A glycine sits in the middle of this binding site, on a helix of a stress-response A/B barrel domain-containing protein. With no side chain, it leaves the helix backbone open to an approaching binder, here a nanobody.

Target sequence: MIRHIVFFTVPEENRDAVRKGLSGLTAIPHALKLEIGENVKKDQWGNSVDFIVYGEFENEAALAAYKADPAYDLSTRTVKPLRETRVAADFNSDTAVKAPIR

Starting nanobody: EVQLVESGGGVVQPGGSLRLSCAASGFTVGRAFMYWYRQAAGIERELIASITPRGTLRYVDSVKGRFTISRDNSENTMYLQMNSLRAEDTGLYYCAAWAYDLSDSEKAVPYLYWGQGTLVTVSS

Computed backbone of the complex, before any changes:
């Protein structure tokens, strides 16, 4: 399973527009879960992120299909001129170090 | 202002048919990404069908071959034709649109709008 994580920083005047421009991502098929979150904490160091896109995909092919969707292109083109930074990471949860549940 | 109003839900026997409508205002259906979702009790809303501005159709496997999404741009309305209905199709059916609000004259960004839902019950 692929965990897809994207962080955005956004100038205050553009936050409502970015929220709207990200909203359509939740309607793209291919994800097992897709959420648009707003950061609940801010601190002086490194916790300046405004929006989080969190997705879970069965495999890399599903993630690629999500990114190839026309709605993804529209979201990207809408958000890019409005945001400051975008940082993304994808990891395979099957090979991640995990806390034991039992 | 954007509004989506679903209609056409009701009670139907297994094997029956229903046609849902999603009447749209505040944007042009033919220029938006349009969606049908359904929500069964105790389950999250699931996307079941979509149509892109260019007319590309998509369906989830559980409805493929039984449901048909379409739109009528002259009536600004999207439809879902549901045939060969099964008990597991019971749920609240929502339309959604990722669209530009035509009344917004400043920053035109698309937003995901939702209807209120129409109930479909498939029972013998």
């Amino acid at each position: 399973m692929i965990r897809h994580i994207v962080f955005f920083t956004v100038p205050e005047e553009n936050r409502d527009a970015v929220r709207k421009g990200l909203s359509g991502l939740t309607a793209i098929p291919h994800a097992l879960k897709l959420e648009i979150g707003e950061n609940v904490k801010k601190d002086q160091w490194g916790n300046s992120v405004d929006f989080i896109v969190y997705g879970e995909f069965e495999n890399e092919a599903a993630l690629a299909a999500y990114k190839a969707d026309p709605a993804y292109d529209l979201s990207t083109r809408t958000v890019k001129p409005l945001r400051e930074t975008r940082v993304a990471a994808d990891f395979n949860s099957d090979t991640a170090v995990k806390a034991p549940i039992r | 202002e954007v509004q989506l109003v679903e209609s056409g839900g009701g009670v139907v026997q297994p094997g029956g048919s229903l046609r849902l409508s999603c009447a749209a205002s505040g944007f042009t259906v033919g220029r938006a990404f349009m969606y049908w979702y359904r929500q069964a009790a105790g389950i999250e809303r699931e996307l079941i069908a979509s149509i892109t501005p260019r007319g590309t159709l998509r369906y989830v496997d559980s409805v493929k071959g039984r449901f048909t999404i379409s739109r009528d741009n002259s009536e600004n309305t999207m439809y879902l034709q549901m045939n060969s209905l099964r008990a597991e199709d019971t749920g609240l059916y929502y339309c959604a649109a990722w669209a530009y609000d035509l009344s917004d004259s400043e920053k035109a960004v698309p937003y995901l709008y939702w209807g209120q839902g129409t109930l479909v019950t498939v029972s013998s």

That glycine is G24, numbering sequentially along each chain rather than by an antibody scheme. The site spanned its helix, the loop holding P29, and a helical stretch around L74. Each step below made one or more swaps in the reference, meaning the best nanobody so far. All structures were predicted, and all outcomes were computed from their interfaces rather than measured.

The first step was W98T/K107N/Y111V, all in CDR3. The nanobody's W98 lay against the target's G21, G24, A71, L74 and S75, Y111 touched K20 and S23, and K107 had no steady partner. The variant ranked far lower and could not be placed reliably on the target. Losing two aromatic rings is a plausible cause, though no single swap can be blamed.

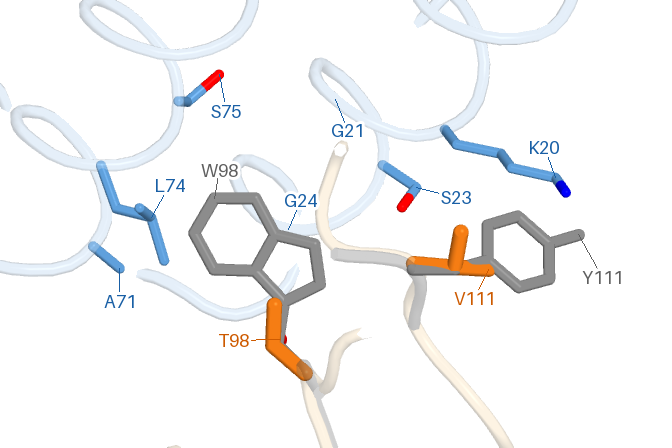
W98T and Y111V laid onto the earlier pose near target K20, S23, G24 and L74, with old side chains gray, new ones orange and target residues blue. These views use one predicted model apiece and draw its polar contacts as dashes; the text goes by what most predictions agree on, which may be fewer bonds.

D104S changed a CDR3 aspartate that made no lasting contact with the target. Predicted binding stayed about the same. The serine found no partner either, suggesting that this charge mattered little, and the swap was not kept.

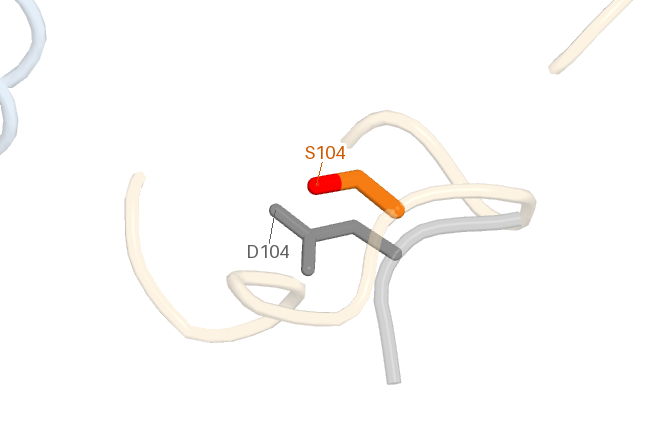
D104S, with no target residue close enough to draw.

Next came L112I. This CDR3 leucine rested on the target's S23 and hydrogen-bonded to it through its backbone. The variant was predicted to bind far worse, and its position became uncertain. Isoleucine is the same size but branches closer to the backbone, which may have disturbed the geometry of that bond.

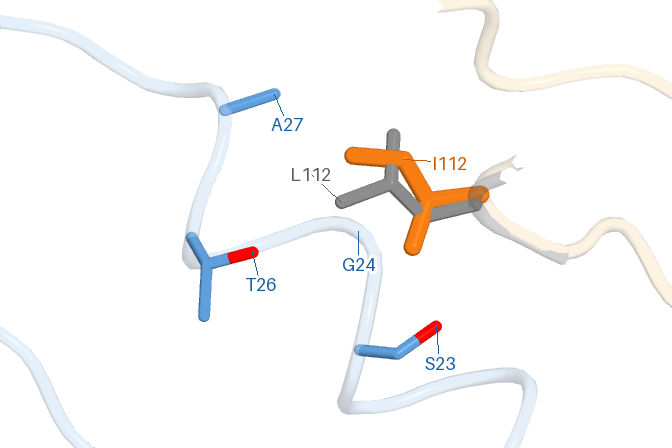
L112I beside target S23, G24, T26 and A27.

L112V put a smaller side chain at the same contact with S23. It ranked lower than the reference, with no dependable binding mode. Valine shares isoleucine's early branch and may share its problem, although the contacts do not explain why it cost less.

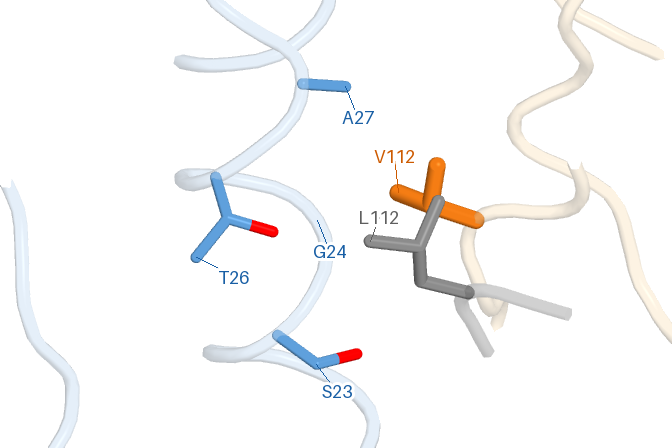
L112V beside target S23, G24, T26 and A27.

W98M exchanged the tryptophan spanning the target's G24 and L74 helices for a flexible methionine. This was predicted to impair binding severely, and no clear docking emerged. Hydrophobicity alone seemed insufficient, perhaps because the bare backbone at a glycine suits a flat ring.

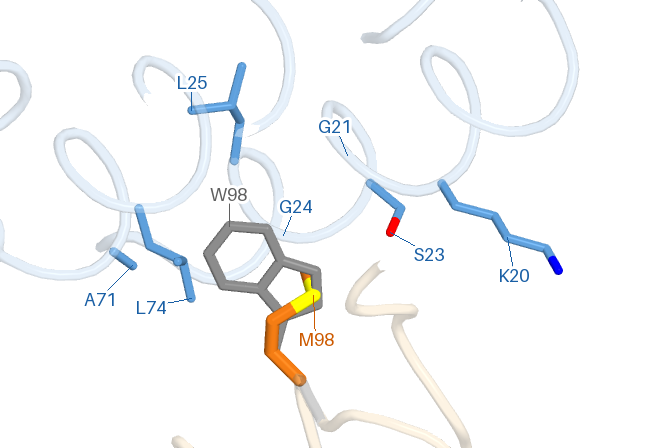
W98M laid onto the earlier pose, among target G21, G24, A71 and L74.

F33L/P110L/Y111L introduced leucines across two loops. F33, in CDR1, touched the target's P70, A71 and L74, while P110 met L74 and T78, and Y111 met K20 and S23. The result was expected to be a much weaker binder. Its placement was unresolved, and the loss of any of these rings could have contributed.

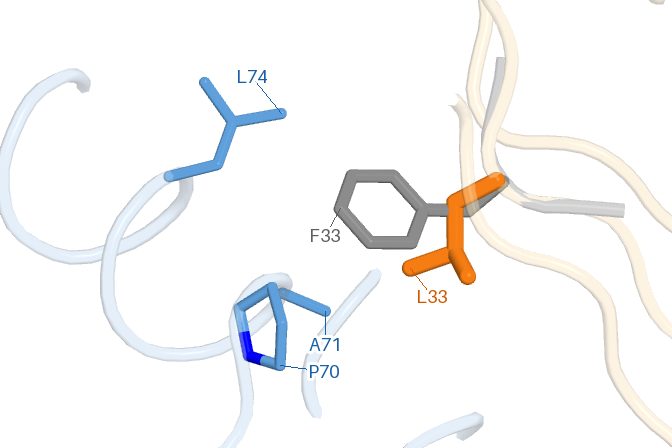
F33L laid onto the earlier pose, facing target P70, A71 and L74.

With W98L, a branched aliphatic side chain replaced the ring lying over target G21 and G24. The design was predicted to bind worse and had no well-defined pose. Leucine, like methionine, probably lacked the flat face this surface favors.

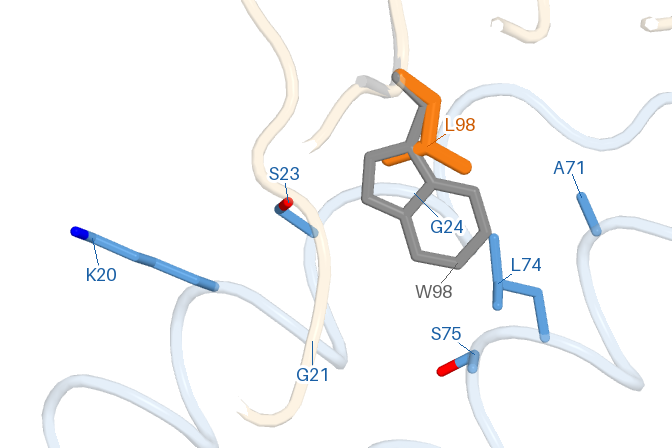
W98L laid onto the earlier pose, near target G21, G24, L74 and S75.

F33V shortened the side chain covering the target's P70, A71 and L74. The ranking fell sharply, and the modelled complex became unreliable. Valine may be too short to cover that nonpolar patch.

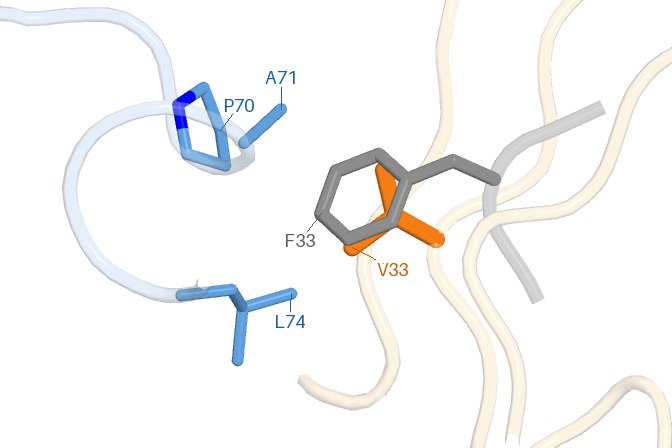
F33V facing target P70, A71 and L74.

Y35G/R58L/Y111Q reached into every CDR. Y35 touched the target's A27, R58 leaned on P29 and formed a salt bridge with D69, and Y111 lay along K20 and S23. Together, the swaps were predicted to impair binding greatly, leaving no trustworthy pose. They removed aromatic surface and a charge pair at once, so the costs cannot be separated.

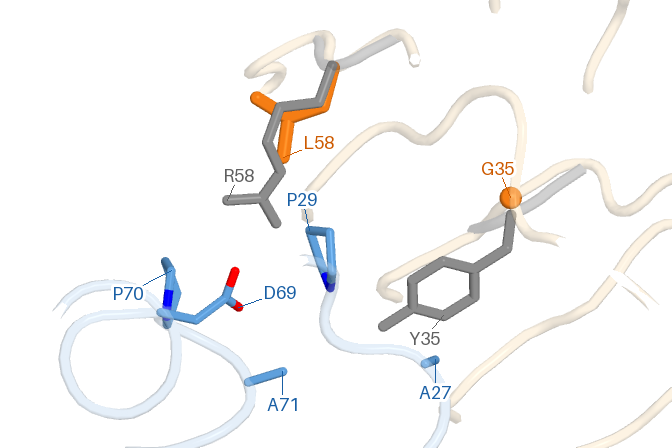
R58L and Y35G laid onto the earlier pose, near target A27, P29 and D69.

W98Q placed a polar amide where tryptophan had bridged target G24 and L74. A weaker binder was expected, and its orientation was uncertain. Glutamine ranked lower just as leucine had, hinting that the missing ring mattered more than polarity.

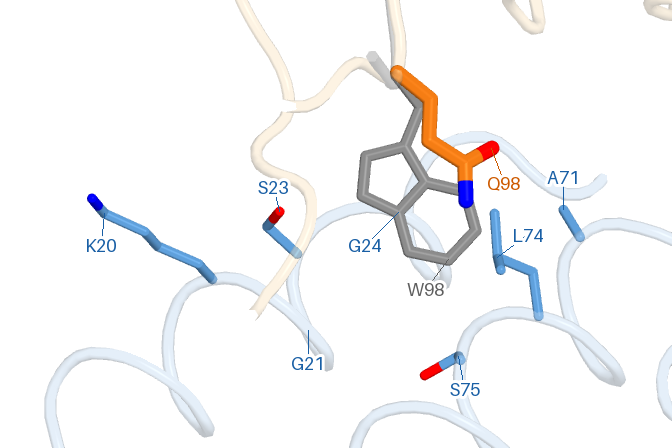
W98Q laid onto the earlier pose, near target G21, G24, A71 and L74.

R54D/D104S/S105G combined a charge reversal in CDR2 with two CDR3 swaps. None of the old residues touched the target consistently. This design was predicted to bind better and became the reference, carrying all three swaps forward. The new residues made no steady contacts either, so the contacts do not explain the gain. D104S alone had been neutral, which points to the other swaps or the combination, possibly acting through overall charge or loop flexibility.

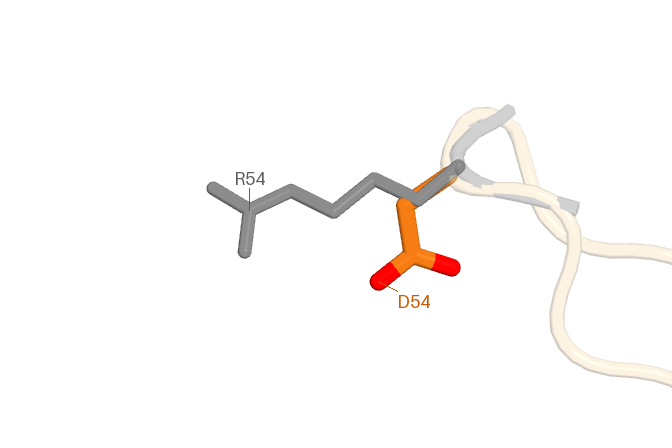
R54D, with no target residue near enough to show.

P110S replaced a CDR3 proline that, in the new reference, rested against the target's L74. It ranked far lower, and the nanobody could not be positioned with confidence. Proline offers a nonpolar ring and restrains the backbone, so serine may have cost both a contact and the loop's shape.

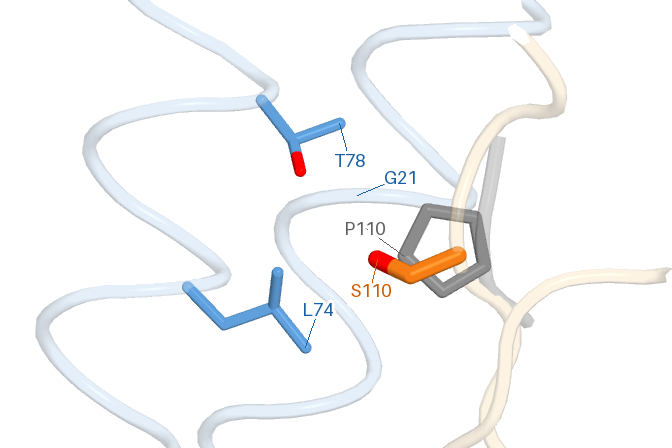
P110S near target G21, L74 and T78.

F33H/W98V/P110D altered the nanobody residues that converged on the target's L74. Binding was predicted to be much worse, with no convincing arrangement of the two proteins. Polar groups around an exposed leucine and a lost ring at position 98 are both plausible causes, but this step isolated neither.

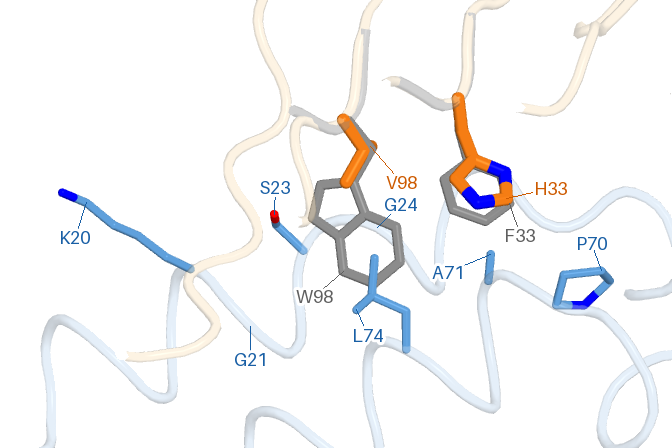
W98V and F33H laid onto the earlier pose, near target G24, P70, A71 and L74.

F33W enlarged the aromatic ring facing target P70, A71 and L74. The variant was expected to be a far weaker binder, and its docking was unsettled. Since the smaller valine also fared badly, this patch appears to need something close to phenylalanine's size and shape.

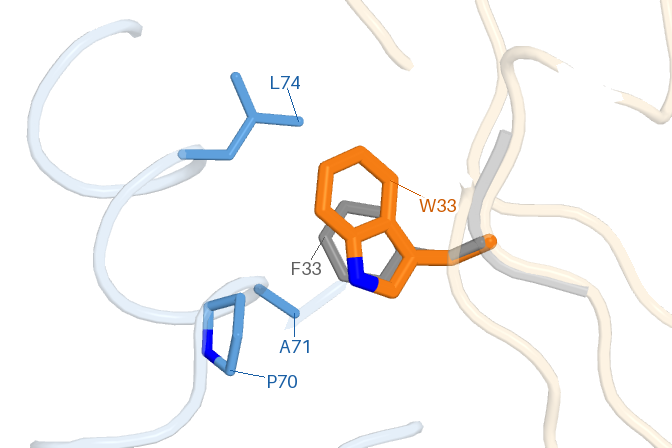
F33W facing target P70, A71 and L74.

W98F trimmed the aromatic side chain that touched the target's G21, G24, A71, L74 and S75. The swap was predicted to improve binding greatly and joined the reference. F98 kept G24, L74 and S75 but gave up G21 and A71, while the nanobody's L112 gained a contact with target A27. A smaller ring may have preserved the flat face over the glycine while letting the loop settle more snugly. That would also fit the losses with methionine, leucine and glutamine, none of which is aromatic.

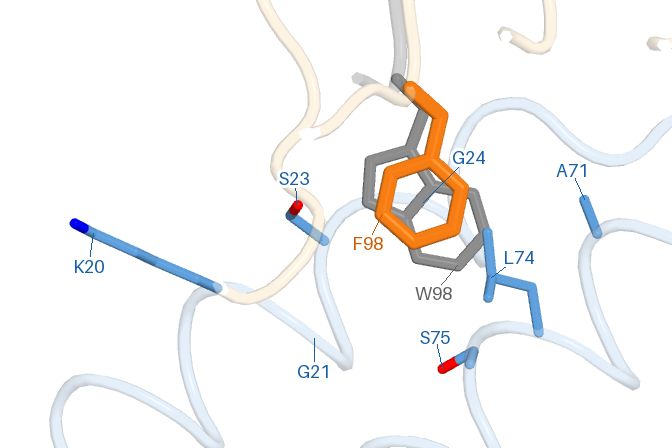
W98F among target G21, G24, A71, L74 and S75.

Y111R put a positive charge in place of the tyrosine lying against target K20 and S23. It ranked far below the reference. The arginine still touched K20 but no longer met S23. That lost contact, together with like charges sitting close together, probably accounted for the drop.

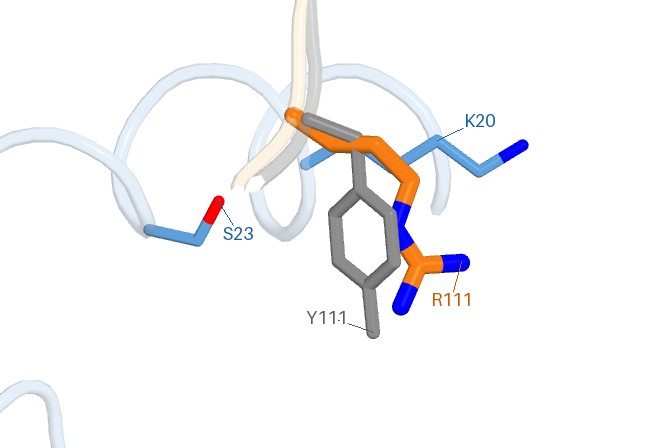
Y111R beside target K20 and S23.

The best design overall carried R54D/W98F/D104S/S105G. It had a confidently modelled interface and was predicted to bind far better than the starting nanobody.

Final sequence: EVQLVESGGGVVQPGGSLRLSCAASGFTVGRAFMYWYRQAAGIERELIASITPDGTLRYVDSVKGRFTISRDNSENTMYLQMNSLRAEDTGLYYCAAFAYDLSSGEKAVPYLYWGQGTLVTVSS

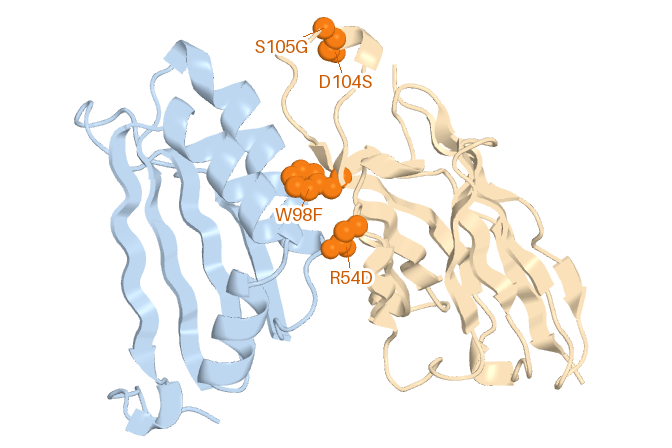
The final complex, with the target pale blue, the nanobody pale orange and the side chains that differ from the start as orange spheres.

For this target, the predictions favor flat rings of well-matched size. At the center, the binder does best with phenylalanine at 98, over the target's G24, L74 and S75, and another at 33, against P70, A71 and L74. Proline at 110 completes the nonpolar cover around L74. Along the glycine's helix, the predictions favor tyrosine at 111 beside K20 and S23, and leucine at 112, with its backbone hydrogen bond to S23. The binder's Y35, L47, V109 and R58, with its salt bridge to target D69, fill out the interface, though none was tested alone.

The swaps to avoid are nonaromatic residues at 98, valine or tryptophan at 33, serine at 110, arginine at 111 next to the target's lysine, and side chains that branch near the backbone at 112. Loop positions outside the contact surface are worth exploring, since predicted binding improved there even without a new contact.